Design review of a minibinder against a DUF995 domain-containing protein

The target is a DUF995 domain-containing protein from Methylovirgula sp. 4M-Z18.

Target sequence: MATAVAAIVPTAMAAQSETAKALAGKPLTGSELTQLYRNRTWIWDHGGGYFAAKDNTFNAWSGKGSSASYGEGVWFTASGGRLCFDAEWHSAQGNAPALTCFSHREKNGVIYQRREPAGAWYIFKHARVKHDDAYLKLQLGDRVAGHIPRIKERLASN

Starting binder sequence: SLSRPLTPEERAEQRELRREFERAYRRYRRRNDDEHIARAYLHIRRRLSAPGASRRETREAVRLFFEQIGE

Predicted structure:
């Protein structure tokens, strides 16, 4: 159960050895993090998560076909440039909560990110955005709501 | 995370963590009524009762909640 949940959030894809550069920067503030994530869907492989600004709800789905799962919970910011979401995930194997946090630091217009607690630092957004920056996976609007009812129905029928 | 029974020590720690969590939220509620905090509270309360929840993640979720409410 926890293994399937851990696999549904994007992993680090950035260049190696960004740790020194990230640590030389400063953590993003809660306001900066909110600006970055609010009302956007983080698109990941076979799924995504939506960060609602109105009420700080987090809704997500992940996986293909009969192995798809959905998550419902909350998102919030924390010290150290952290963006977190804590959601209960529902799958064919059952339900479990998962807390997922990413740290963000900025130096010279570059935003570095890592998955907590042990992920490597990578460039999330170059100072001049590149077409393959992970930042571009944050897309305006709720791109999750259309998927969740079908997954709920499938899980209820099984 | 592994879905296994908690040891007696782990159960005792979980009960104390829940008591601290509930006390902190009650203090917050005396002067505050923020809906997103209430939603977070309900989610974490549910996590504290979930048999499949990671003990490490649960402690961290509670700590982050305390940070959000100024505890």
């Amino acid at each position: 159960m926890a293994t399937a949940v851990a696999a549904i959030v994007p992993t680090a894809m950035a260049a190696q050895s960004e740790t020194a550069k990230a640590l030389a920067g400063k953590p993003l503030t809660g306001s900066e993090l909110t600006q970055l994530y609010r009302n956007r869907t983080w698109i990941w492989d076979h799924g995504g998560g939506y960060f609602a600004a109105k009420d700080n709800t987090f809704n997500a789905w992940s996986g293909k076909g009969s192995s798809a799962s959905y998550g419902e919970g909350v998102w919030f910011t924390a010290s150290g440039g952290r963006l977190c979401f804590d959601a209960e995930w529902h799958s064919a194997q059952g339900n479990a909560p998962a807390l997922t946090c990413f740290s963000h630091r900025e130096k010279n217009g570059v935003i570095y990110q890592r998955r907590e607690p042990a992920g490597a630092w990578y460039i999330f957004k170059h100072a001049r955005v590149k077409h393959d920056d992970a930042y571009l996976k944050l897309q305006l609007g709720d791109r999750v709501a259309g998927h969740i009812p079908r997954i709920k129905e499938r899980l209820a029928s099984n | 995370s592994l879905s296994r029974p908690l040891t007696p020590e782990e159960r005792a720690e979980q009960r104390e963590l829940r008591r601290e969590f509930e006390r902190a939220y009650r203090r917050y509620r005396r002067r505050n009524d923020d809906e997103h905090i209430a939603r977070a509270y309900l989610h974490i309360r549910r996590r504290l009762s979930a048999p499949g929840a990671s003990r490490r993640e649960t402690r961290e979720a509670v700590r982050l909640f305390f940070e959000q409410i100024g505890e």

All structures here are predictions, and every binding outcome is computed from them rather than measured.

The first mutant, H43R/R47S, changes the binder's second helix. H43 hydrogen-bonds to target D86 and lies against A87 and E88, while R47 forms a salt bridge with target D86 and touches P97. The pair is predicted to be strongly deleterious. The mutant has no reliable placement on the target. Losing the R47 salt bridge is a plausible cause, but the replacements are not tested separately.

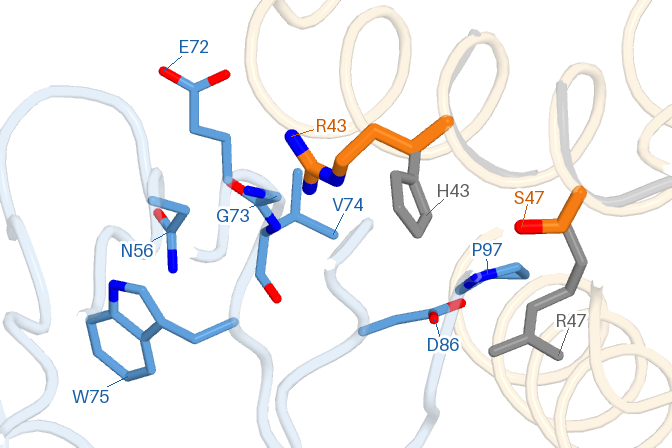
H43R/R47S is overlaid on the earlier pose near target V74, D86 and P97, with old side chains gray, new ones orange and target residues blue. In every panel, a dashed line is a polar contact in that particular model; the discussion ignores those that don't recur across predictions.

A50G removes a methyl group from the binder loop after the second helix, where A50 has no steady contact with the target. The change is predicted to be neutral. G50 makes no lasting contact either, though binder R47 now rests against target D86. The methyl group seems to contribute little, and the starting sequence remains the working design.

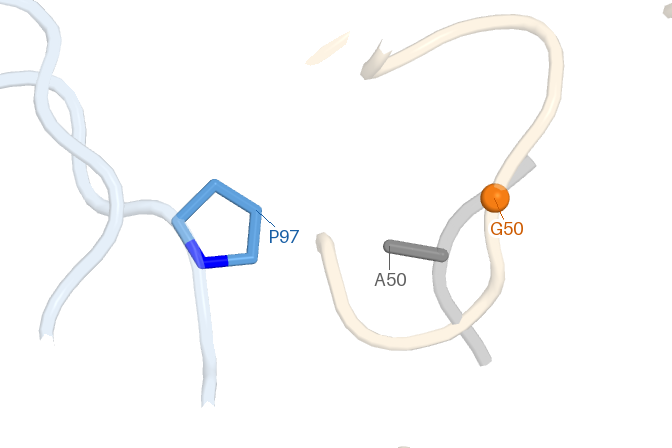
A50G is shown beside target P97.

In the same loop, G52S replaces a glycine that has no regular target partner. This replacement is predicted to be beneficial. S52 hydrogen-bonds to the backbone of target N95 and sits against A96. A small polar side chain probably suits this exposed stretch of strand, tying the loop to it with little added bulk. The mutant becomes the working design.

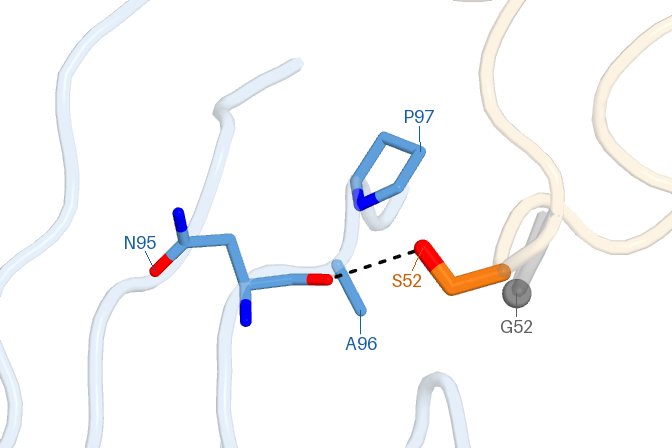
G52S is shown with target N95, A96 and P97.

R39W alters a second-helix arginine that forms a salt bridge and a backbone hydrogen bond with target D55 and lies along T57 and V74. The predicted effect is severely deleterious, leaving no dependable model of the complex. Tryptophan offers hydrophobic surface, but it probably cannot replace a flexible, positively charged side chain beside the aspartate.

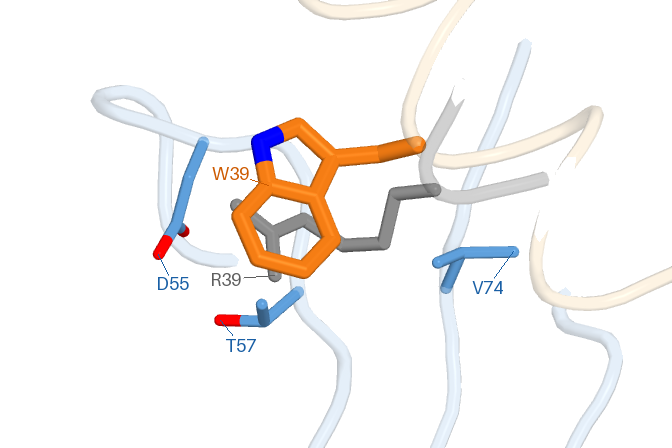
R39W is shown with target D55, T57 and V74.

S52T adds a methyl group to the loop serine that contacts target N95 and A96. Threonine is predicted to be highly deleterious here, and the binder's position becomes uncertain. Since the hydroxyl is retained, the likely trouble is the branched side chain, which may crowd the strand or disfavor the loop's shape.

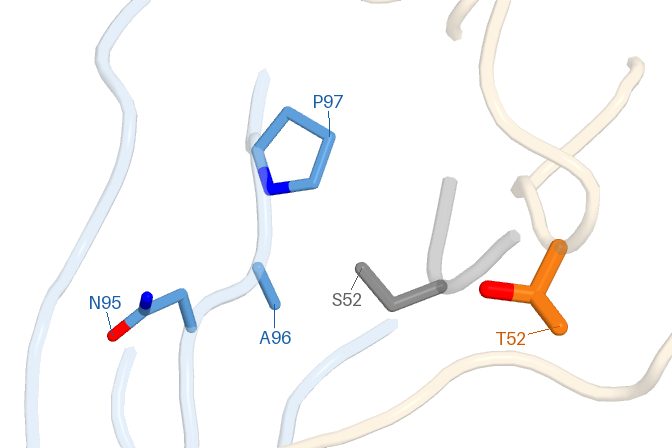
S52T is shown with target N95, A96 and P97.

A40M/E67S spans the second and third helices. Binder A40 only grazes target V74, whereas E67 hydrogen-bonds to the backbone and side chain of target S79 and pairs with R82. Together the replacements are predicted to be deleterious. M40 reaches target F76, S67 holds no steady contact, and binder Q68 leaves F76 for a hydrogen bond to the backbone of target T77. The new hydrophobic contact may not make up for the lost polar ones.

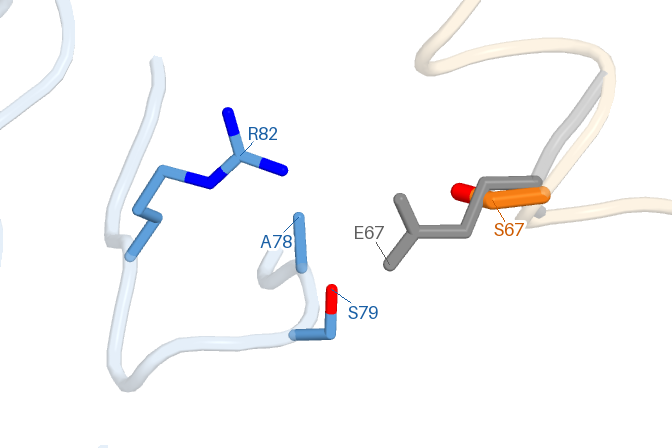
E67S is shown with target A78, S79 and R82.

L2M lies near the binder's N terminus, where the leucine makes no consistent target contact. The prediction is strongly deleterious. M2 also stays unengaged, yet binder S52 loses target N95 and A96, and binder A53 loses target P97. The loop's release fits the decline, but the contacts do not explain how this replacement brings it about.

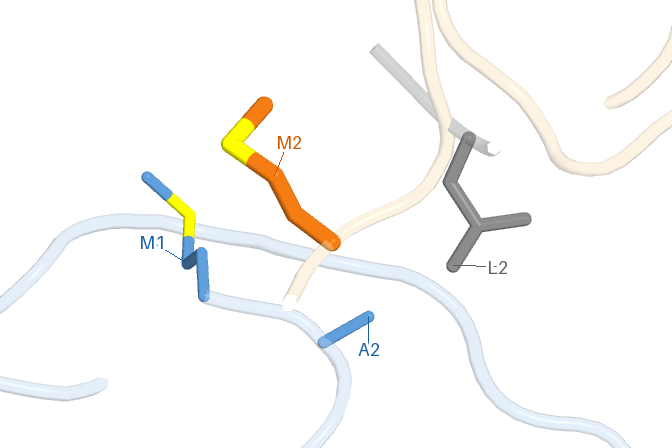
L2M is shown near target M1 and A2, with the old binder overlaid on the new pose.

I44V/E67Q shortens a second-helix isoleucine that just brushes target D86 and neutralizes the glutamate that engages target S79 and R82. This mutant is predicted to be severely deleterious, with no trustworthy binding arrangement. Glutamine can hydrogen-bond but cannot form the salt bridge, which may matter, although I44V could also disturb the binder's own packing.

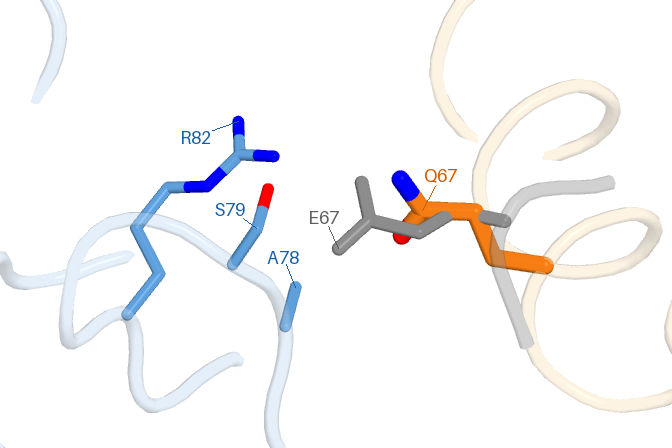
E67Q is shown with target A78, S79 and R82.

A53Y puts an aromatic ring on the binder loop, where alanine rests against target P97. A strongly deleterious effect is predicted, and the complex cannot be modelled with confidence. Aromatic rings often stack well on proline, but this position probably sits too close to accommodate one.

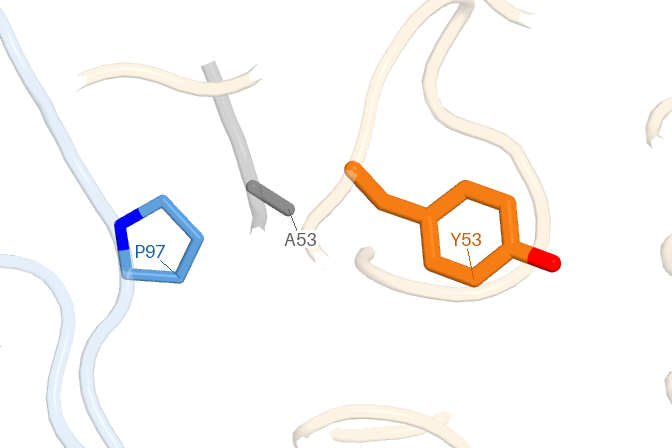
A53Y is shown beside target P97.

In the third helix, E57V replaces a glutamate that hydrogen-bonds to the backbone of target L99. Valine is predicted to be highly deleterious. No convincing pose remains. Although a leucine is nearby, the useful partner seems to be the target's backbone, to which a valine side chain cannot hydrogen-bond. Valine is also less comfortable in a helix.

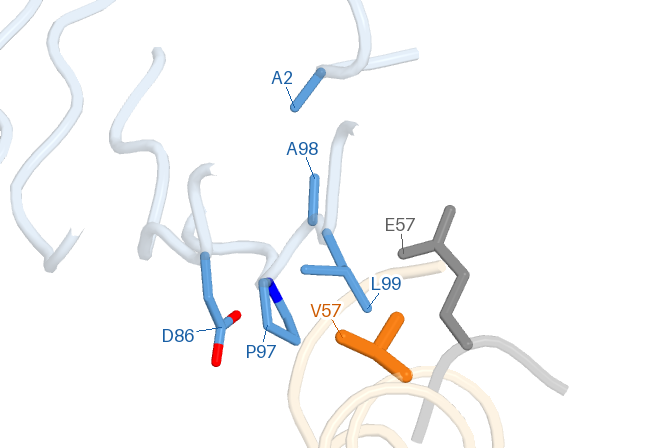
E57V is shown with target P97, A98 and L99.

E67N changes only the binder glutamate that holds target S79 and R82. On its own, it is predicted to be severely deleterious. The binder has no well-defined placement, suggesting that glutamate's charge and reach matter here. Serine lacks both too, and the contacts do not settle why A40M/E67S suffers less, though M40 may partly compensate.

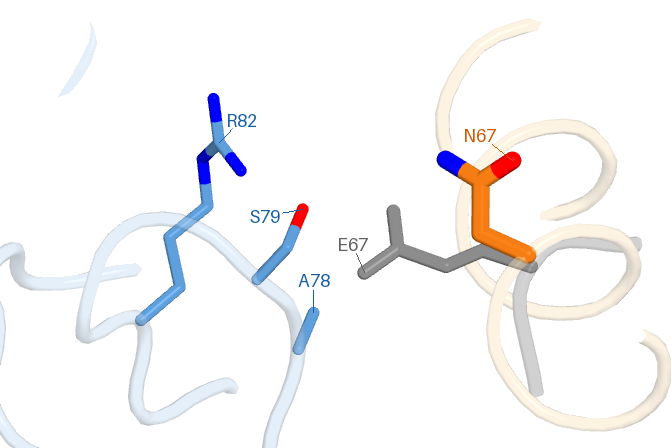
E67N is shown with target A78, S79 and R82.

H43R/A50Q replaces the histidine that hydrogen-bonds to target D86 and touches A87, along with the loop alanine that has no steady partner. The combination is predicted to be beneficial and becomes the working design, retaining S52. R43 forms salt bridges with target D86 and E88 and lies against V74. Q50 hydrogen-bonds to target E88 and touches P97, while binder E57 gains side-chain contact with target L99.

Both new residues seem suited to this acidic patch, though their shares of the gain are unknown. Arginine is thus acceptable at binder position 43, which casts suspicion on R47S in the first mutant, with the caveat that the loop differs too.

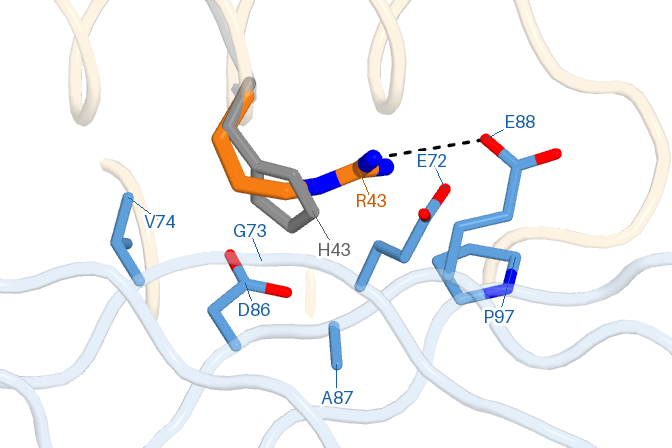
H43R is shown with target V74, D86 and E88.

E57M/L64M places methionines in the third helix, where E57 touches target L99 and hydrogen-bonds to its backbone, and L64 leans on target F76. The predicted result is strongly deleterious, with no credible docked structure. Methionine, like valine, would give up the hydrogen bond at position 57, but L64M may share the responsibility.

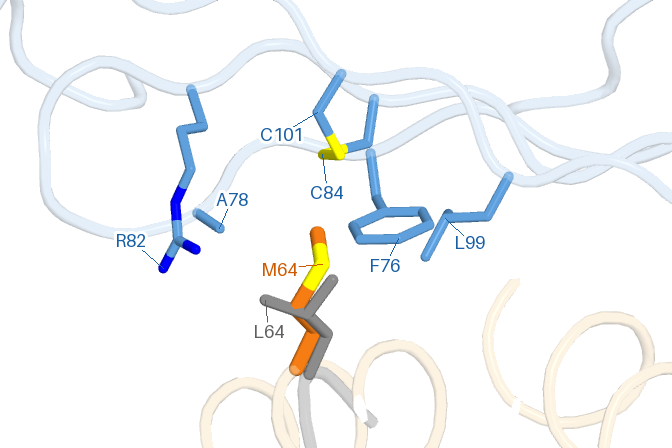
L64M is overlaid on the earlier pose near target F76, C84 and L99.

R45L/Q68Y replaces a second-helix arginine with no lasting target contact and a third-helix glutamine that rests on target F76. These replacements are predicted to be highly deleterious. The binding geometry is left unresolved. Tyrosine may be too bulky beside F76, or the binder's fold may depend on R45, and this mutant cannot distinguish the two.

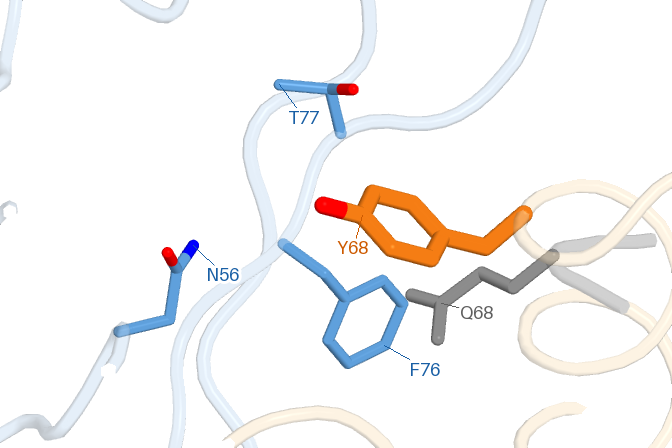
Q68Y is shown with target N56, F76 and T77.

R43Q removes the charge from the binder residue that bridges target D86 and E88 and touches V74. Glutamine is predicted to be deleterious. It merely rests against target D86, while binder R46 loses its salt bridge to target E88 and binder S52 slips off target A96. This single replacement supports a role for arginine's charge and length, which may also steady neighboring contacts.

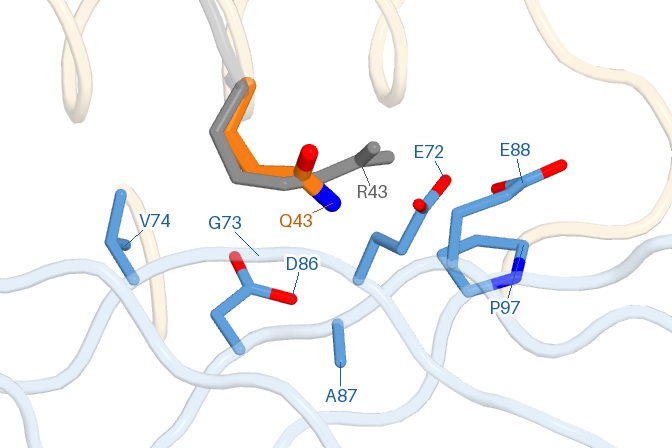
R43Q is shown with target V74, D86 and E88.

H36R/Q68V changes a second-helix histidine lying against target N56 and the glutamine next to target F76. The mutant is predicted to be severely deleterious and yields no reliable pose. Both replacements tried at binder position 68 are more hydrophobic than glutamine, so hydrophobicity alone may not suffice there, but each comes with another change.

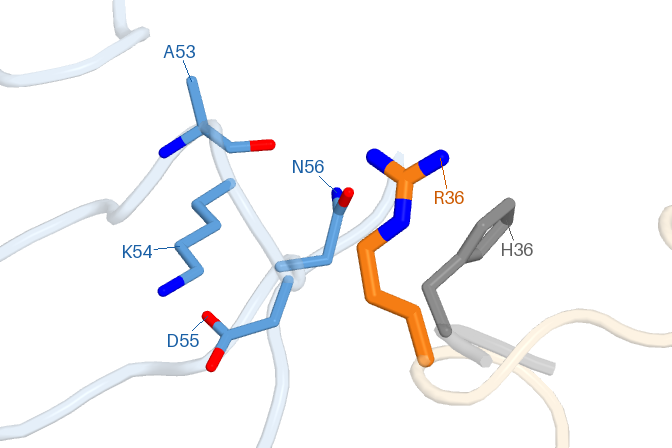
H36R is overlaid on the earlier pose near target K54, D55 and N56.

D34S/R43H replaces a binder loop aspartate that has no steady target contact and returns histidine to the position bridging target D86 and E88. The prediction for this pair is deleterious. S34 stays unengaged, and H43 hydrogen-bonds to target D86 and touches V74 and A87 without forming salt bridges. As with R43Q, a mostly uncharged side chain seems a poorer match for the acidic patch, although an effect of D34S cannot be excluded.

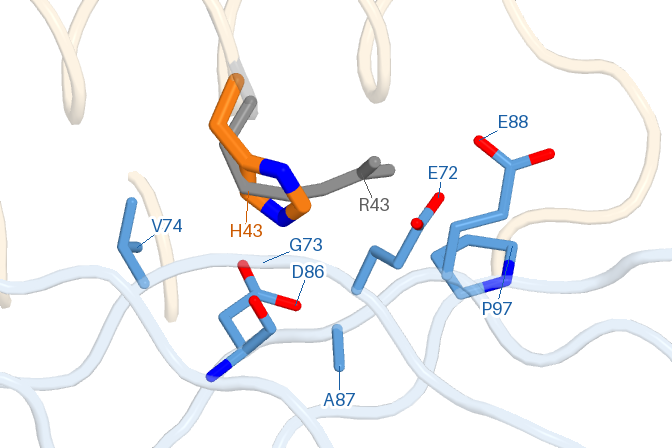
R43H is shown with target V74, D86, A87 and E88.

A12E/Q50R changes a first-helix alanine with no regular target contact and the loop glutamine that hydrogen-bonds to target E88 and touches P97. It is predicted to be strongly deleterious. E12 finds no steady partner, while R50 keeps the contact with target P97 and forms a salt bridge with E88. Meanwhile, binder R43 loses its bridge to E88, and binder R39 loses its bridge to target D55 and its contact with T57. The arginines may be competing for one carboxylate, though A12E could contribute too.

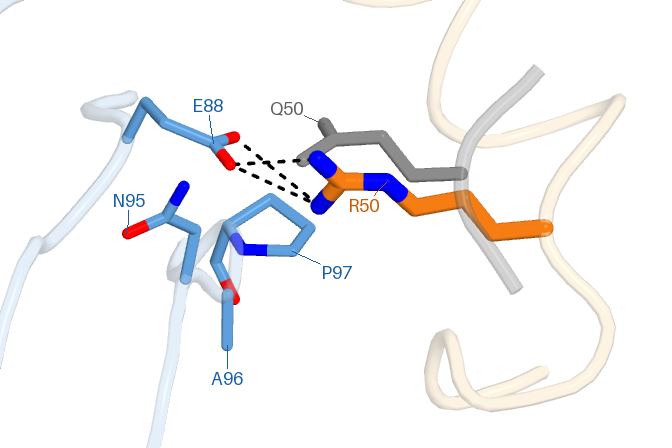
Q50R is shown with target E88, N95, A96 and P97.

The best design overall carries H43R/A50Q/G52S. Its modelled interface is confident, and it is predicted to be a large improvement on the start.

Final binder sequence: SLSRPLTPEERAEQRELRREFERAYRRYRRRNDDEHIARAYLRIRRRLSQPSASRRETREAVRLFFEQIGE

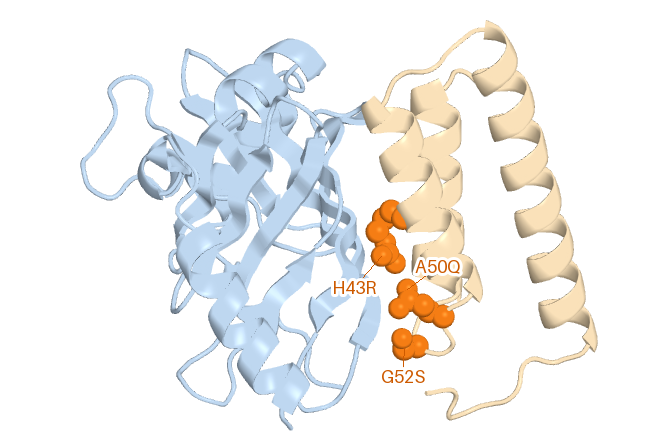
The final complex is shown with the target pale blue, the binder pale orange and the side chains changed by H43R/A50Q/G52S as orange spheres.

The predictions favor a binder that matches the charges on this target's strands and adjoining loop. On the second helix, that means R39 against target D55, and R43, R46 and R47 around target D86 and E88, with single replacements supporting arginine at 39 and 43. In the binder loop they favor a neutral hydrogen-bonding residue such as Q50 near target E88, serine at 52 for the backbone of target N95, and a small alanine at 53 against target P97.

On the third helix, the predictions favor glutamate at 57 for the backbone of target L99 and at 67 for target S79 and R82, with binder E60 also pairing with R82. Binder L64 and Q68 cover target F76, and binder H36 meets target N56, though these are only changed in pairs. The predictions argue against trading the charged anchors for hydrophobic or neutral residues, adding bulk at binder positions 52 and 53 and, less certainly, crowding another arginine around target E88. They also caution against assuming that a position without target contacts, such as binder L2, is free to change.